The surface this antibody covers is mostly helical, with stretches of loop alongside, and it mixes nonpolar side chains with polar and charged ones. It belongs to a DUF2750 domain-containing protein from Paenibacillaceae.

Target sequence: MNKKEFEAVIKLPANVRYEYFIKKVADYEEVWGLYDNGWAVTSDPNGDLLLPFWPKKEFAEACAIEEWKNYNAESIDLSGFIEEFLPQLKKDGIKPSIFFNNDDSAVLEVNTLIEDIETEFEKY

The binder is an antibody Fv, made of the variable domains of a heavy chain (HC) and a light chain (LC).

Starting design: VH: EVQLVQSGAEVKKPGASVKVSCKASGYIFDSDIFHWVRQAPGQGLEWIGGIVPGVDYRIYRRKFQGRVTMTADTSTSTVYMELSSLRSEDTAVYYCARVENNALAYWGQGTLVTVSS VL: DVQVTQSPSSLSASVGDRVTITCRSSQSVDPSSDFTFLSWYLHKPGKAPQLLIYEISNRASGVPDRFSGSGSGTDFTLTISSLQPEDFATYYCMQVYGMRLTFGQGTKVEIK

Predicted starting complex, target first:
């Protein structure tokens, strides 16, 4: 991915970056997170726990700063993400935070995310 | 001030294609989002699809998937919608719209496309 | 797919009447999510649609204060406190879900 495309995508509104995520994850069949002896987790202003996910390695790496500077971008295959990872997040009360860009992200319920990914994947 | 100026009315035969243009005043920024919406006679507003010109991203309503193509030329601040395999039920006024504050804040004047045998 | 239903489909009213139009969505709107949003539009024949209300309750620039929006969750309301002659039009709510848009079927407000 070239620098111009990267810079344009990260400037998109969160809801548009969400749609980019859905399309790319369904296409590439992998999801990225930040990992250092555990997946990176943050909280919103209300104290609710969030786990961030990215559509590509480069986007995750751009967020490996400050408290996450020692984290590495790690991939999760799509079937494992939907069938195991996300159900466990739901049990733990952790919400997926989609495509954080060091400013904002799309935060939504696990079941909604699964439905959107499965709907997009059916187009293949 | 943002203005959207669309191309003029079209009369087409069934099976043809139509390409409607929408020129924005001023520059199209990388994060700008444009949508196309139509209204057939006696019907409500119907979303067709959207485009983010800066990242060459498109999303179409399922009903139009395979018949619609949205493109942009940022050098001329213009977005386009092409609808192929036209049918009589595609007769409608087609609008482009530009997003602000998560809503369709700016609308083109509309382009009447008439499909008749 | 998100489904959006307006009520009523049409109504007859006189100048000065208070008009209420409702919008119900199959998908909850949480504006704090930065993901899904709700807005209201006015549309007259021969003219482009006009944004009235964005993000549930914010009036767009130049929209008179007789127009107000309210609601939460799946249920939303557009209120015209005192109907004026220029307000006879068709009104639409619209939900943004990611980048996908869904309009309600419209509510035609006609002169009595």

Residues are numbered sequentially along each chain, not by an antibody scheme. Each trial mutates the reference, meaning the best design so far. All structures and binding outcomes here are computed, and none has been checked by experiment.

Q: How does arginine in place of LC Phe35 change affinity for the target?

A: The prediction leaves it about unchanged, so phenylalanine stays. In CDR-L1, its ring rests against target Tyr18, whereas arginine finds no steady partner. The binder also shifts, losing contacts such as the backbone hydrogen bond from LC Asp34 to target Asn15 and gaining others, including one from HC Asn102 to that asparagine. These changes may offset each other.

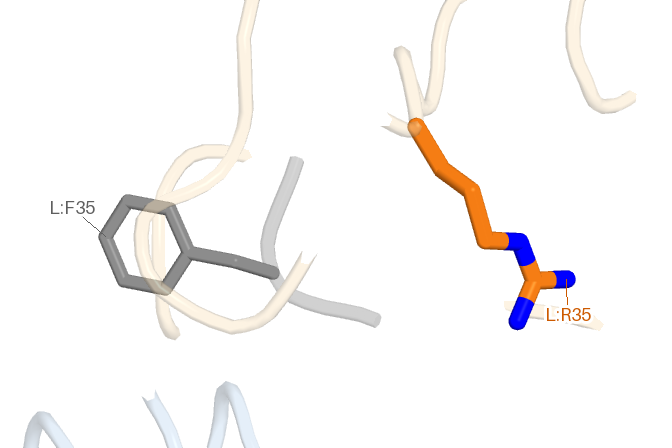
Arginine (orange) in place of LC Phe35 (gray), with the old binder laid onto the new pose and no target residue (blue in close-ups) near enough to draw. Here and below, any dashes link polar atoms that lie close in one sampled model; the text follows the consensus of the predictions, so the two can differ.

Q: Could tyrosine in place of LC Met99 give the binder a tighter hold?

A: No, the predicted hold is far looser, and methionine stays. This CDR-L3 residue lies against target Glu19 and makes a backbone hydrogen bond with it. With tyrosine, the binder cannot be placed reliably. A rigid ring may not fit where a flexible chain does.

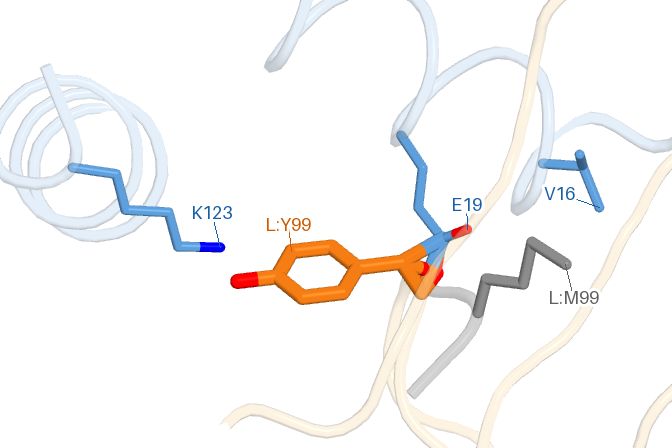
Tyrosine in place of LC Met99, with target Val16, Glu19 and Lys123.

Q: Would alanine in place of HC Ser31 be a gain or a loss for binding?

A: Neither, as modelled. The CDR-H1 serine only grazes target Lys11, Leu12 and Pro13. Alanine settles its methyl group against that lysine, but apparently adds too little to displace the reference.

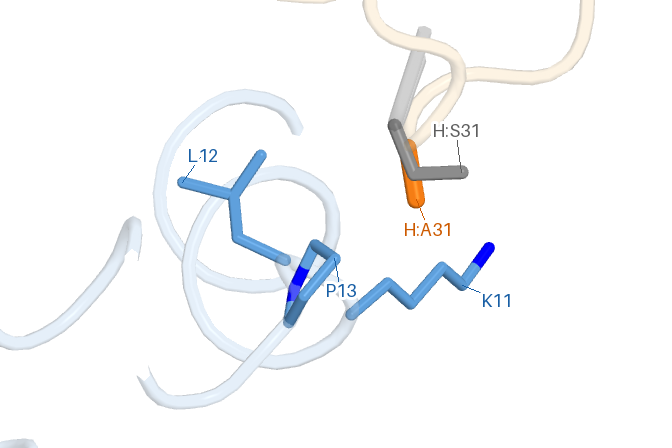
Alanine in place of HC Ser31, with target Lys11, Leu12 and Pro13.

Q: True or false: compared with the reference, aspartate in place of HC Ser31 changes binding very little.

A: True, by prediction. An acid could in principle pair with target Lys11, but no salt bridge appears. Aspartate skims the same residues as serine, which is retained.

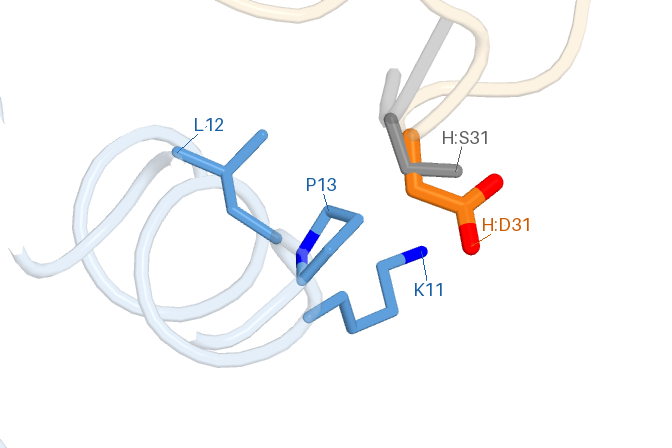
Aspartate in place of HC Ser31, with target Lys11, Leu12 and Pro13.

Q: What does arginine in place of LC Met99 do to affinity?

A: It is expected to lower it sharply, so the mutation is dropped. Methionine's contacts with target Glu19 give way to an uncertain binding arrangement. Although arginine's charge complements glutamate, its large polar tip may suit this spot less well than a slim, nonpolar chain.

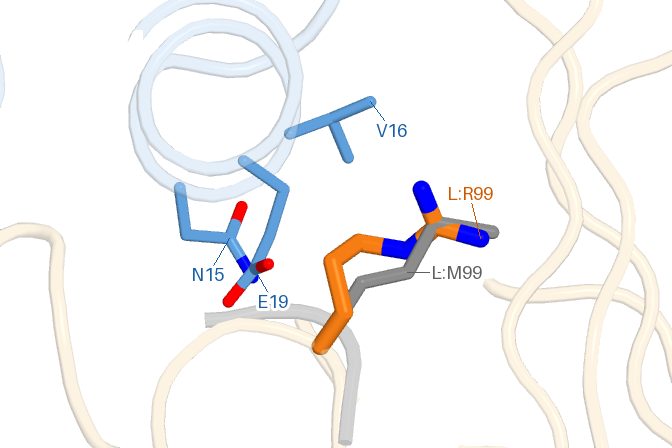
Arginine in place of LC Met99, with target Asn15, Val16 and Glu19.

Q: Could histidine in place of LC Gly98 tighten the hold on the target?

A: No, the computed hold is much looser, and glycine remains. This CDR-L3 position makes a backbone hydrogen bond with target Asn15, while the variant has no dependable placement. Such a close backbone approach may leave little room for a side chain.

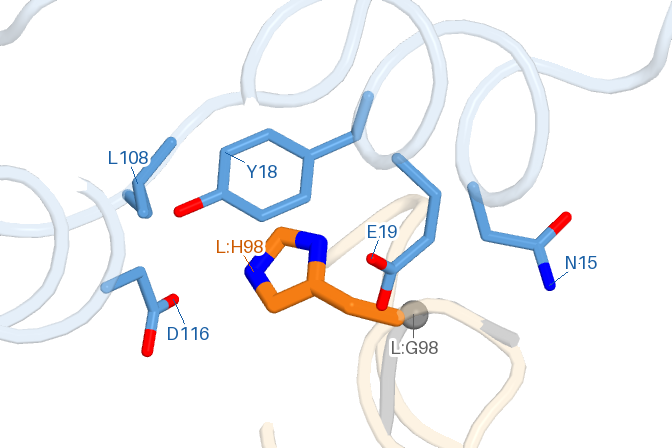
Histidine in place of LC Gly98, laid onto the reference pose, with target Asn15, Tyr18, Glu19, Leu108 and Asp116.

Q: Would tyrosine in place of LC Asp34 be a gain or a loss?

A: Neither one: predicted binding is similar, and the reference stands. The CDR-L1 aspartate shares a backbone-to-backbone hydrogen bond with target Asn15 but sits near another negative charge, target Asp104. Tyrosine keeps the bond and removes the like-charge pairing, to no clear benefit.

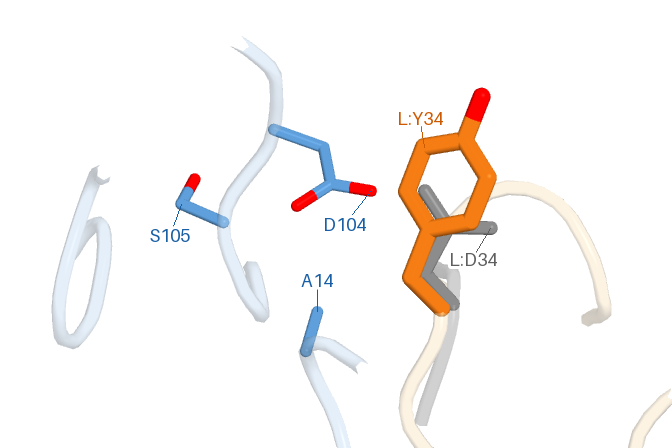
Tyrosine in place of LC Asp34, with target Ala14, Asp104 and Ser105.

Q: True or false: glycine in place of LC Asp34 changes binding very little.

A: False; predicted binding improves, and this becomes the reference. Glycine preserves the backbone bond to target Asn15 and removes the charge near target Asp104. Tyrosine does both too, so charge relief alone cannot explain the gain. Glycine's small size or backbone freedom may let the loop sit more comfortably.

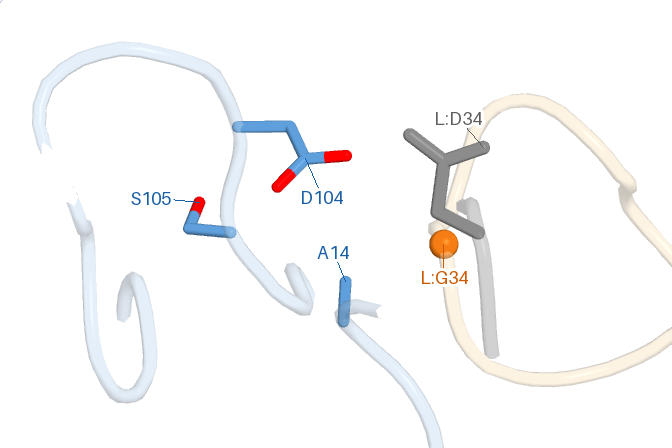
Glycine in place of LC Asp34, with target Ala14, Asp104 and Ser105.

Q: With LC Gly34 now present, how does histidine in place of LC Gly98 change affinity?

A: Predicted affinity again falls steeply, and the mutation is discarded. The reference has its backbone bond to target Asn15, but the variant's position is uncertain. The change in CDR-L1 does not seem to make histidine any easier to accommodate.

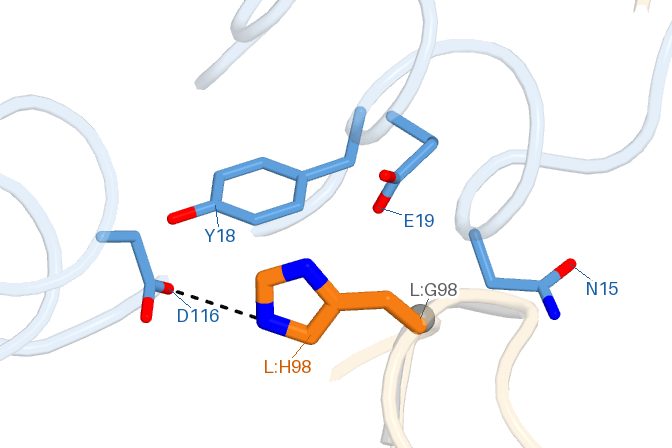
Histidine in place of LC Gly98, with target Asn15, Tyr18, Glu19 and Asp116.

Q: Could tyrosine in place of LC Gly98 give a tighter hold?

A: No, a far looser one is predicted, so glycine stays. Where glycine bonds to target Asn15, tyrosine yields no trustworthy contacts to inspect. Both rings tried here fare badly, suggesting either tight space or a backbone shape that favors glycine.

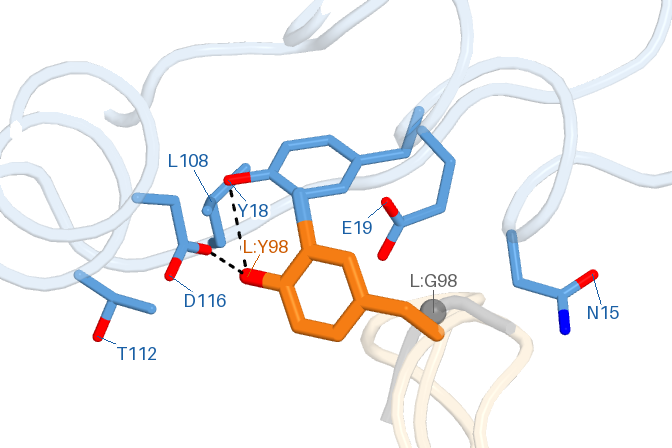
Tyrosine in place of LC Gly98, with target Asn15, Tyr18, Glu19, Leu108, Thr112 and Asp116.

Q: Would leucine in place of HC Tyr57 be a gain or a loss for binding?

A: A predicted gain, and it joins the reference. In CDR-H2, tyrosine lies against target Glu19 and Lys23, while leucine meets target Tyr20 and Lys23. Nearby, HC Val52 picks up target Leu12, and HC Val55 reaches target Tyr20. The smaller side chain may let the whole loop nestle against the target's nonpolar surface.

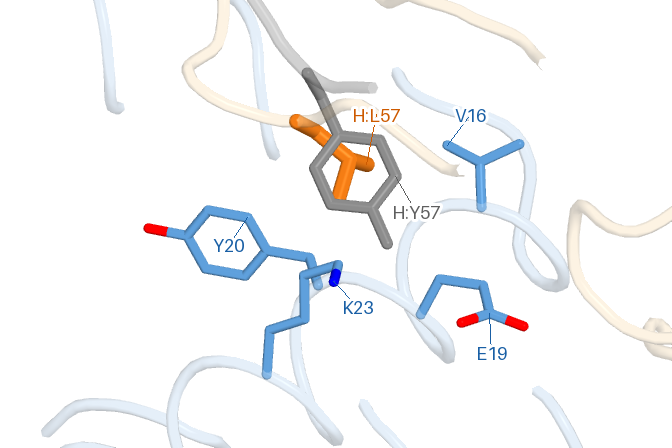
Leucine in place of HC Tyr57, with target Val16, Glu19, Tyr20 and Lys23.

Q: True or false: arginine in place of HC Val52 makes little difference to binding.

A: False; modelled binding deteriorates greatly, and valine is kept. This CDR-H2 residue makes a hydrophobic contact with target Leu12, and with arginine no convincing arrangement emerges. Putting a long, charged group into that nonpolar spot is probably costly.

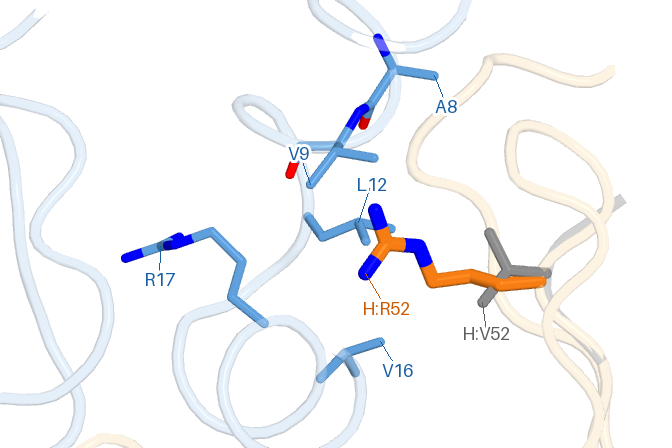
Arginine in place of HC Val52, laid onto the reference pose, with target Ala8, Val9, Leu12, Val16 and Arg17.

Q: How does lysine in place of LC Phe37 change affinity?

A: Computed affinity stays about level, so the reference is unchanged. The CDR-L1 ring leans on target Asn15, whereas lysine makes no lasting contact. This suggests that the ring contributes little, even though it touches the target.

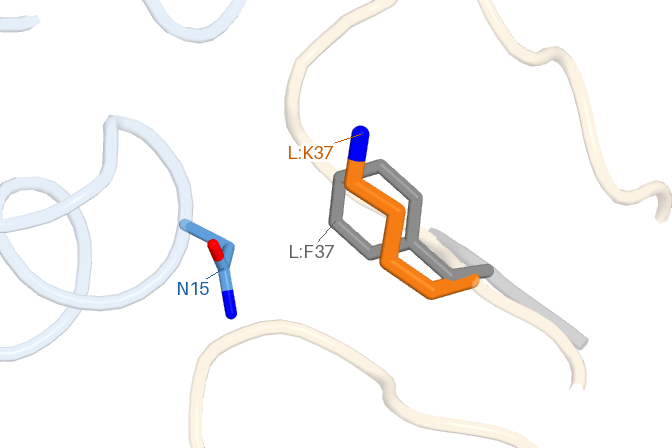
Lysine in place of LC Phe37, with target Asn15.

Q: Could leucine in place of LC Phe35 strengthen the binder's hold?

A: Yes, the predicted hold is far tighter, and leucine is carried forward. In the current reference, phenylalanine touches target Tyr18, Ala106 and Leu108. Leucine keeps them all and adds target Asn15, while HC Leu57 gains contact with target Glu19. A branched side chain may fit this largely nonpolar meeting of helix and loop better than a flat ring or the charged arginine tried earlier.

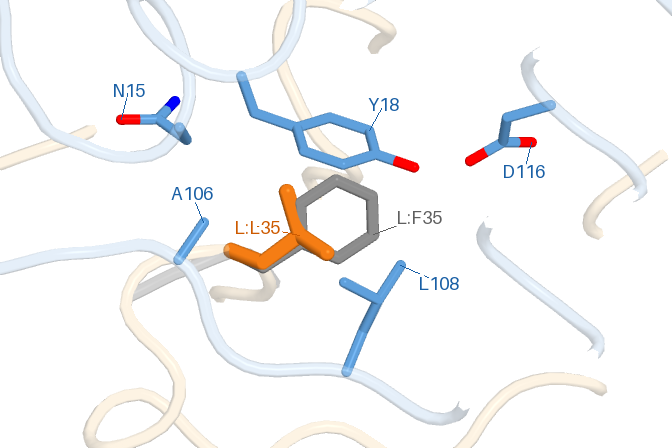
Leucine in place of LC Phe35, with target Asn15, Tyr18, Ala106, Leu108 and Asp116.

Q: Would leucine in place of HC Ile59 be a gain or a loss?

A: Neither, for predicted binding, and isoleucine stays. From CDR-H2 it contacts target Glu19 and Lys23. Leucine keeps only the glutamate, which HC Leu57 no longer touches. The lost contacts appear to matter little.

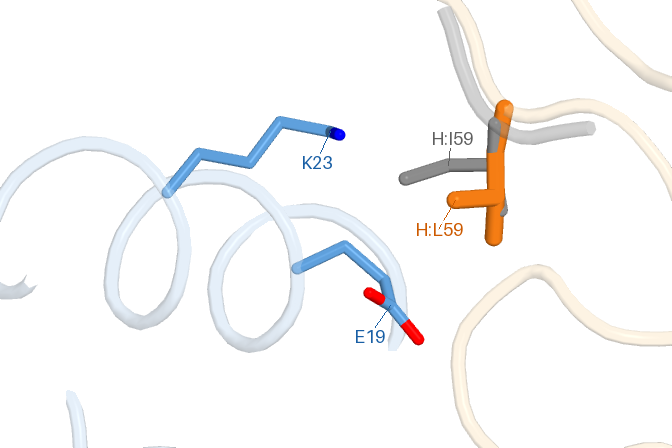
Leucine in place of HC Ile59, with target Glu19 and Lys23.

Q: True or false: compared with the reference, leucine in place of HC Ser31 changes binding very little.

A: True, as computed, so serine remains. In this reference it already rests against target Ala8 and Lys11, and leucine does the same. HC Val55 trades target Tyr20 for target Leu12, with no evident net benefit.

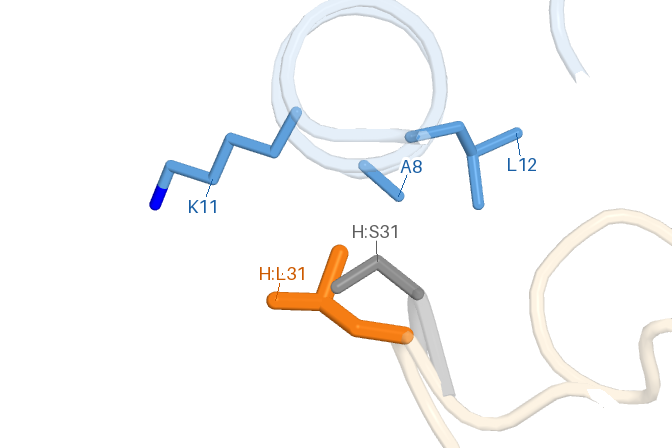
Leucine in place of HC Ser31, with target Ala8, Lys11 and Leu12.

The best design overall carries glycine in place of LC Asp34, leucine in place of LC Phe35 and leucine in place of HC Tyr57. It is predicted to bind far better than the start, and its interface is modelled with confidence.

Final design: VH: EVQLVQSGAEVKKPGASVKVSCKASGYIFDSDIFHWVRQAPGQGLEWIGGIVPGVDLRIYRRKFQGRVTMTADTSTSTVYMELSSLRSEDTAVYYCARVENNALAYWGQGTLVTVSS VL: DVQVTQSPSSLSASVGDRVTITCRSSQSVDPSSGLTFLSWYLHKPGKAPQLLIYEISNRASGVPDRFSGSGSGTDFTLTISSLQPEDFATYYCMQVYGMRLTFGQGTKVEIK

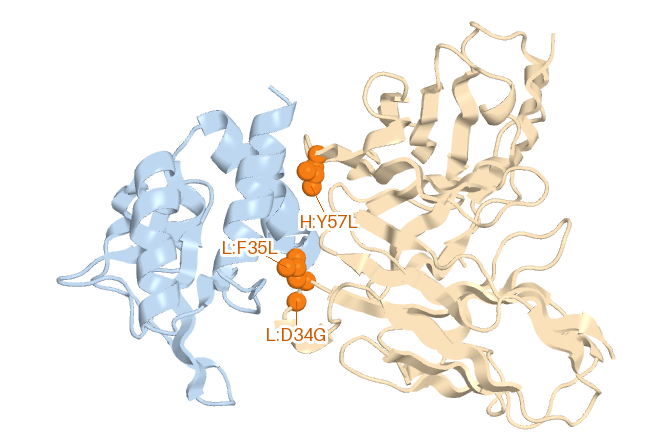
The final complex, with the target pale blue, the binder pale orange and the side chains that differ from the start as orange spheres.

For this target, the predictions favor compact nonpolar side chains and close backbone contact. Leucine suits LC position 35, against target Asn15, Tyr18, Ala106 and Leu108, and HC position 57, against target Glu19, Tyr20 and Lys23. HC Ile33, Val52 and Val55 cover the hydrophobic patch that includes target Val9, Leu12 and Val16. Glycine is preferred at LC positions 34 and 98, which both make backbone hydrogen bonds with target Asn15, and methionine at LC position 99, beside target Glu19. HC positions 31 and 59 and LC position 37 tolerate the mutations tried without gaining from them.

The choices to avoid, by these predictions, are rings at LC position 98, tyrosine or arginine at LC position 99, and arginine at HC position 52.